# Designing an antibody against a KTSC domain-containing protein

The target is a KTSC domain-containing protein: MERKSVKSSKVKSIGYDEDTCILEVEFNNSSIYHYHGVPLKLYNRLMNDSSKGRFMKNKIRYKYKNSCIKK

The starting antibody Fv, numbered sequentially along each chain: VH: QVQLQQSGAELMKPGASVKISCKATGYTYKAIEIEWVKQRPGHGLEWIGEIKLFFLNINYNEKFKGKATFTADTSSNTAYMQLSSLTSEDSAVYYCARDTGTIDIPFAYWGQGTSVTVSS VL: DIKMTQSPSSMYASLGERVTITCKASQDIYSDVSWFQQKPGKSPKTLIYRSSNLNDGVPSRFSGSGSGQDYSLTISSLEYEDMGIYYCLQDEGLPYTFGSGTKLEIK

All structures and outcomes here are computed predictions, and none comes from a laboratory measurement.

## VH N57Q

In CDR-H2, VH N57 hydrogen-bonds to the backbone of target K63 and rests against K65. What happens when its amide sits one methylene farther out?

The mutation is predicted to be advantageous, and this mutant becomes the parent, the best design so far and the base for the next mutation. Q57 keeps its packing on target K65 but now bonds to the backbone of H36 and K65, while VH K30 gains a bond to the backbone of target E18. The extra reach may help the amide bridge separate stretches of backbone.

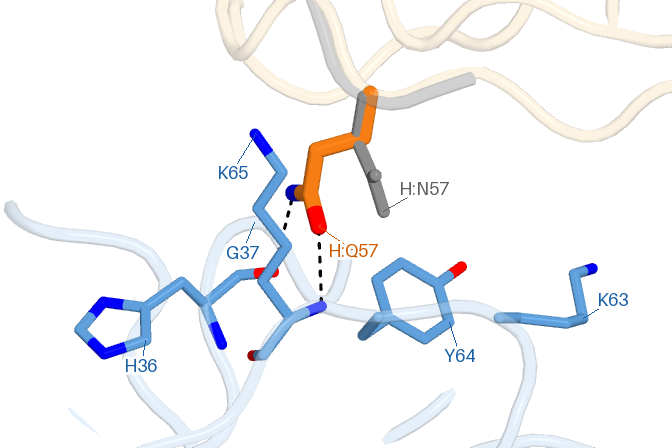
VH N57Q near target H36, G37 and K63 to K65, with the old side chain gray, the new one orange and target residues blue. These views use one predicted model apiece and draw its polar contacts as dashes; a bond that most other predictions lack is treated as absent in the text.

## VL L94V

VL L94, in CDR-L3, lies against target K63. Can a shorter, branched side chain do the same job?

Valine is predicted to be tolerated, with no clear gain, so the parent stays. V94 still meets target K63, suggesting that this contact does not need leucine's length.

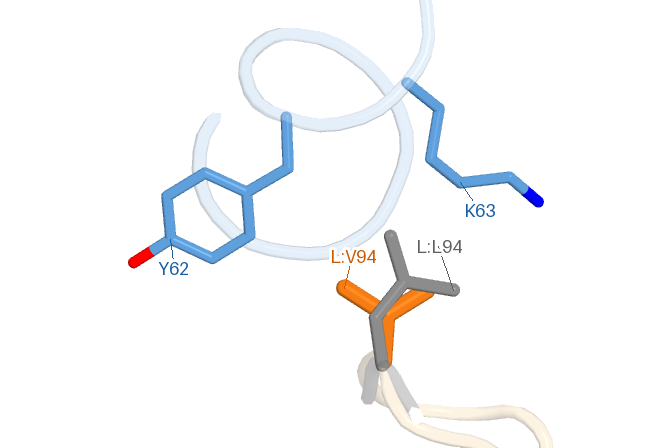
VL L94V beside target Y62 and K63.

## VH D104T

VH D104, in CDR-H3, nestles against target K41 and R45 and forms a salt bridge with R45. How does a neutral hydroxyl compare with its carboxylate?

Computed binding goes down sharply, and the parent keeps D104. The mutant cannot be placed reliably on the target, so its contacts are unknown. Plausibly this basic stretch of helix needs a negative partner, which threonine cannot supply.

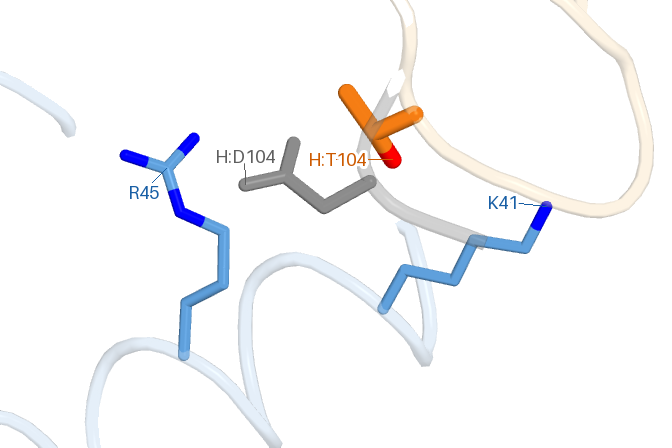
VH D104T with target K41 and R45.

## VH L56G

VH L56, in CDR-H2, has no lasting contact with the target. Does removing its side chain matter?

Computed binding goes up, and G56 enters the parent. Glycine makes no lasting contact either, so the contacts do not explain the gain. Its backbone freedom might help neighbouring VH F55 and Q57 settle into place.

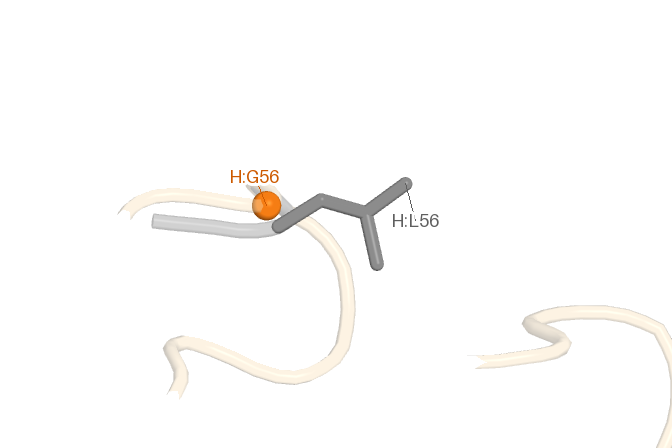
VH L56G, with no target residue near enough to be drawn.

## VH I103M and VL R50N

VH I103, in CDR-H3, only grazes target K41. VL R50, in CDR-L2, presses against target R45, putting like charges close together. What follows from a flexible methionine at the first site and a small neutral amide at the second?

The pair is predicted to be severely damaging and is dropped. No trustworthy model of the complex emerges. Arginine's packing may be worth more than its repulsion costs, but the loss cannot be assigned to either mutation alone.

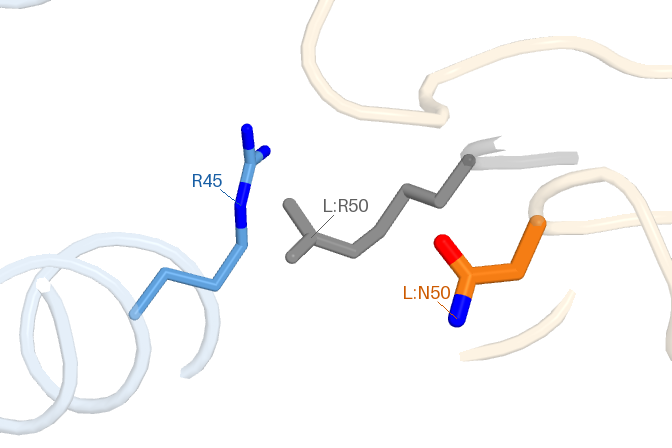
VL R50N beside target R45.

## VH F55W

The ring of VH F55, in CDR-H2, sits on target C21 and G37. What would a larger ring do here?

Tryptophan is predicted to be damaging, so F55 remains. W55 touches target H36 and G37 but leaves C21, and VH N59 loses its bond to the backbone of target K63. The indole may fit this patch poorly and shift the loop.

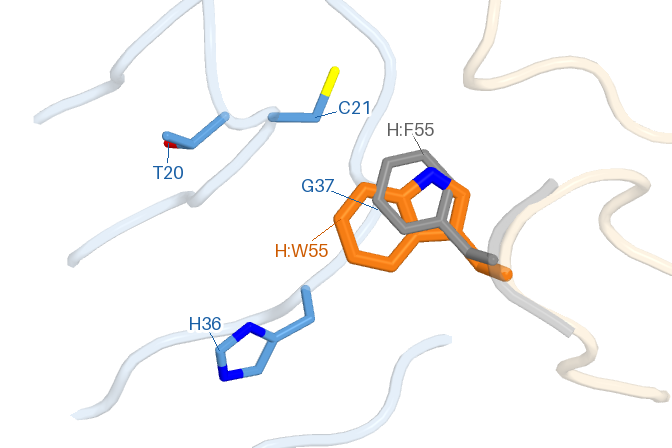
VH F55W among target T20, C21, H36 and G37.

## VL D32N

In CDR-L1, VL D32 forms salt bridges with target R45 and K59. What if it keeps its shape but loses its charge?

Computed binding hardly moves, and the parent is retained. N32 hydrogen-bonds to target R45, while the salt bridges go, as does the bond from VH K30 to target E18. A neutral polar group may suffice because the nearby acids VH D104 and VL D91 can serve the same target residues.

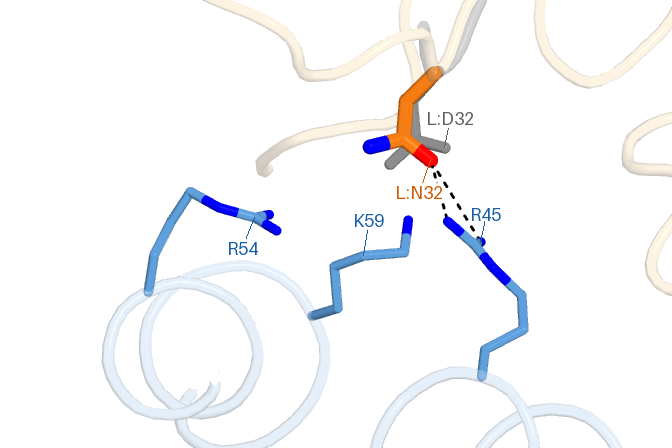
VL D32N with target R45, R54 and K59.

## VH F55L

Return to VH F55 and its contact with target C21 and G37. How does a smaller, aliphatic side chain fare?

Computed binding goes down, and phenylalanine is kept. Like tryptophan, L55 contacts target H36 and G37 and gives up C21. That shared loss suggests that phenylalanine's particular shape, with its reach to C21, matters more than hydrophobicity alone.

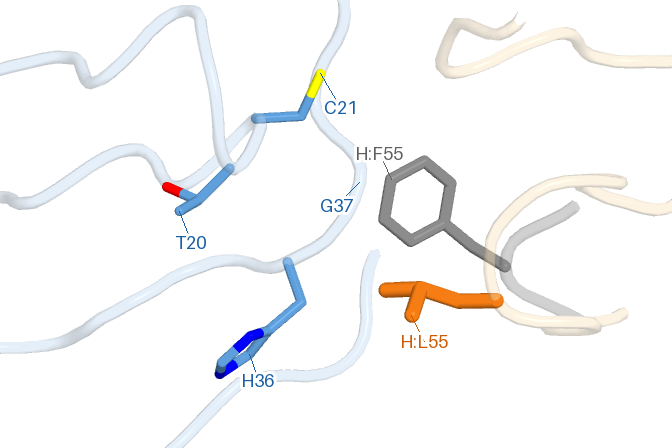
VH F55L among target T20, C21, H36 and G37.

## VH K52Q

VH K52, in CDR-H2, donates a hydrogen bond to the backbone of target K63 and leans on Y64. What comes of exchanging its amine for an amide?

Glutamine is predicted to be advantageous and joins the parent. Q52 trades the old contacts for a bond to the backbone of target G37. Removing a positive charge near target K63 and K65 may also ease repulsion.

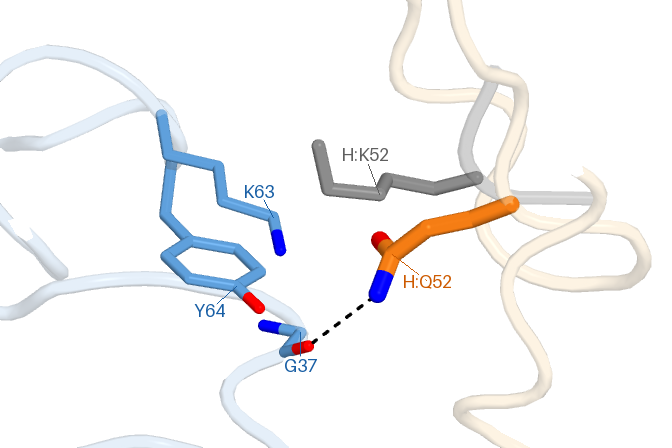
VH K52Q near target G37, K63 and Y64.

## VH I103Y

VH I103 still only brushes target K41. Can a large aromatic residue make more of this position?

The mutation is predicted to be tolerated but no better, and it is not carried forward. Y103 finds no stable partner. VH Y29 loses its contacts with target P39 and L40, and VL D91 its salt bridge to target K59, so these appear dispensable in this setting.

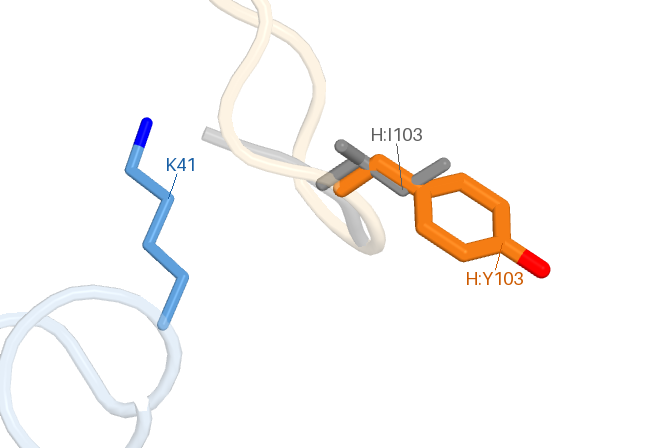
VH I103Y beside target K41.

## VH N59D and VL Y30S

In the current parent, VH N59 of CDR-H2 lightly touches target Y62 and K63, and VL Y30 of CDR-L1 lies against target R54. What happens when the first becomes an acid and the second shrinks to serine?

Computed binding goes down steeply, and neither mutation is kept. D59 makes only faint contact with target K63, as does S30 with R54. VL D28 gains a salt bridge to target R54, but VL E92 loses its own, and VH K30 leaves target C21. Losing the ring that supports R54 is a plausible cause, though N59D could contribute too.

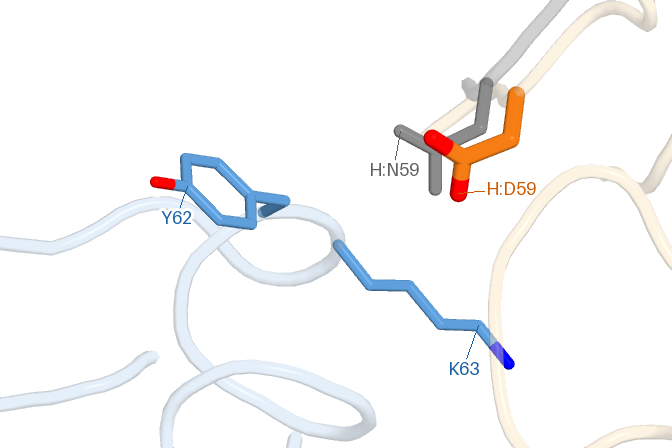
VH N59D near target Y62 and K63.

## VL L94R

VL L94 remains in contact with target K63. How does a long, positive side chain behave beside that lysine?

Arginine is predicted to be tolerated, leaving the parent unchanged. R94 keeps the K63 contact and bonds to the backbone of target Y62. VH Q52 gains packing on target Y64, while VL Y96 loses its bond to target K63. These changes may cancel, and as with valine, a carbon chain beside K63 seems sufficient.

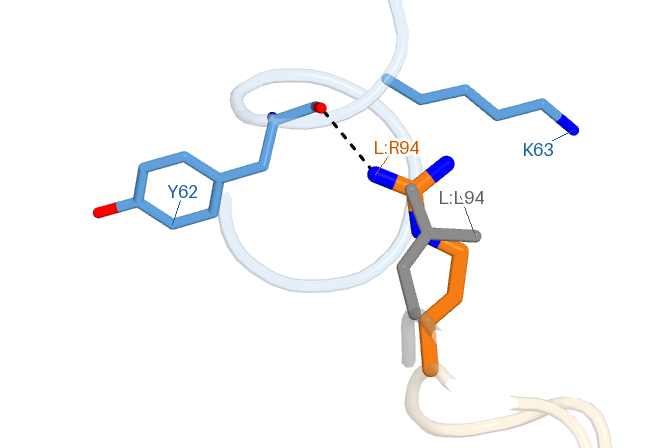
VL L94R beside target Y62 and K63.

## VH I103V

VH I103 sits at the fringe of target K41. What does trimming a methyl group do?

Computed binding stays about level, so isoleucine stays too. V103 skims target K41 in the same way. With tyrosine also accepted, the position looks permissive. That casts suspicion on VL R50N in the earlier pair, although VH I103M was never tested alone.

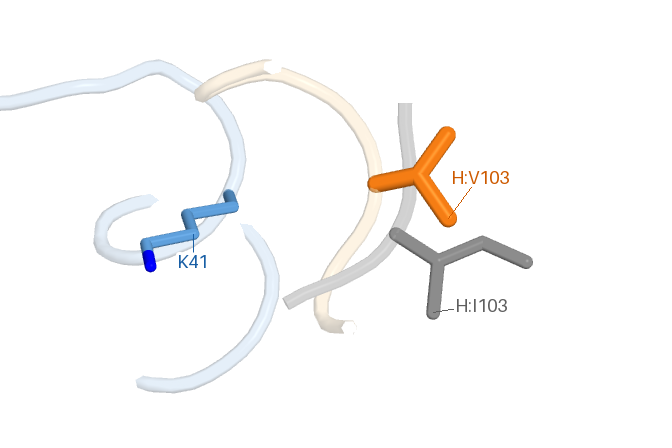
VH I103V beside target K41.

## VH Q57N and VL G93K

VH Q57 now bonds to the backbone of target H36 and K65 and rests on Y64 and K65. VL G93, in CDR-L3, has only a glancing contact with target N58. What results from restoring asparagine at the first site and adding lysine at the second?

Together they are predicted to be advantageous, and both pass into the parent. N57 keeps the backbone bonds and the Y64 contact, though not the packing on K65. K93 lies against target N58, VL E92 gains packing on target R54, and VL D91 loses its salt bridge to target K59.

The added packing may help, but neither mutation can take sole credit. Asparagine now makes the bonds that earlier came with glutamine, perhaps because VH positions 52 and 56 have since changed.

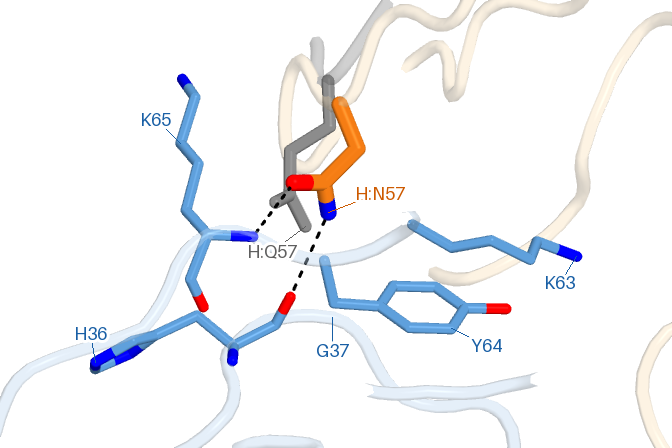
VH Q57N near target H36, G37 and K63 to K65.

## VL E92Q

VL E92, in CDR-L3, fits against target R54 and N58, with a salt bridge to the former and a hydrogen bond to the latter. How much rides on its charge?

Computed binding is essentially unchanged, and the parent keeps E92. Q92 only brushes target R54, N58 and K59, but VL D91 regains its salt bridge to K59, which may compensate.

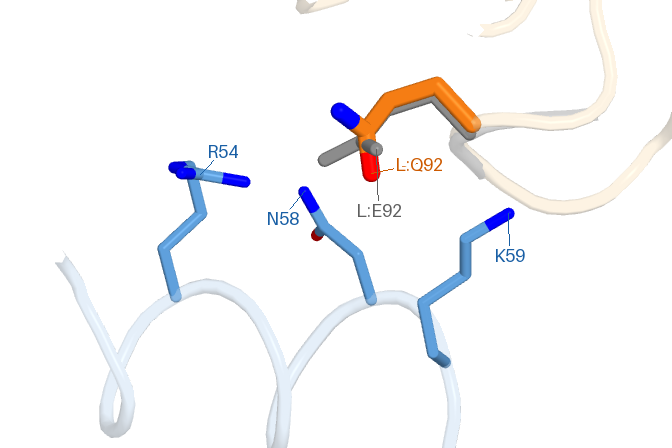
VL E92Q with target R54, N58 and K59.

## VL D91P

VL D91, in CDR-L3, uses its backbone to hydrogen-bond to target K59. What does proline's rigid ring do to that arrangement?

Proline is predicted to be tolerated, without displacing the parent. The bond survives, presumably because it uses the carbonyl that proline also has. VH Y29 loses target P39 and L40, and VL D32 its salt bridge to target R45, at no evident cost.

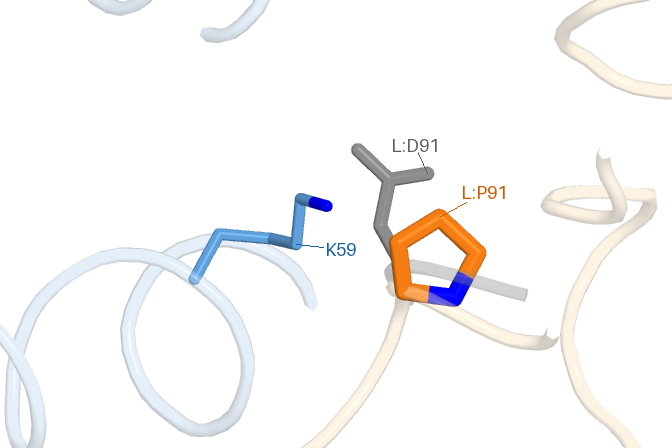
VL D91P beside target K59.

## The final design and what the target wants

The best design overall is: VH: QVQLQQSGAELMKPGASVKISCKATGYTYKAIEIEWVKQRPGHGLEWIGEIQLFFGNINYNEKFKGKATFTADTSSNTAYMQLSSLTSEDSAVYYCARDTGTIDIPFAYWGQGTSVTVSS VL: DIKMTQSPSSMYASLGERVTITCKASQDIYSDVSWFQQKPGKSPKTLIYRSSNLNDGVPSRFSGSGSGQDYSLTISSLEYEDMGIYYCLQDEKLPYTFGSGTKLEIK

It differs from the start by VH K52Q, VH L56G and VL G93K, with VH position 57 back at asparagine. Its computed binding is far better than the start's, and its interface is modelled with confidence.

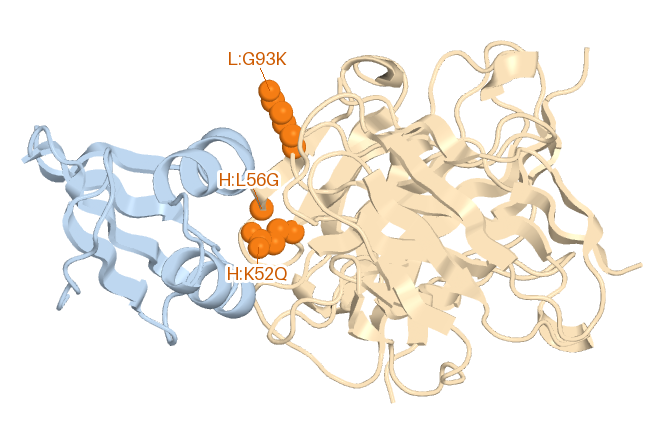
The final complex, with the target pale blue, the binder pale orange and the side chains that differ from the start as orange spheres.

Against the target's basic helical surface, the predictions favor an acid at VH 104, beside target K41 and R45. VH D99 also pairs with K41, and VH E33 and E50 with target K63, though these were not varied. Other acids matter less, since VL D32, D91 and E92 can each be neutralized singly.

In CDR-H2, the predictions favor phenylalanine at VH 55 over target C21 and G37, glycine at VH 56, and neutral amides at VH 52 and 57 to bond with the backbone of target G37, H36 and K65. Lysine at VL 93, against target N58, is favored in combination with VH N57. VL 94 and VH 103 accept varied side chains.

The predictions argue against threonine at VH 104, tryptophan or leucine at VH 55, and a return to lysine at VH 52. They also suggest keeping VL Y30 against target R54 and VL R50 against target R45, despite the latter's like charge, although each was replaced only as part of a pair.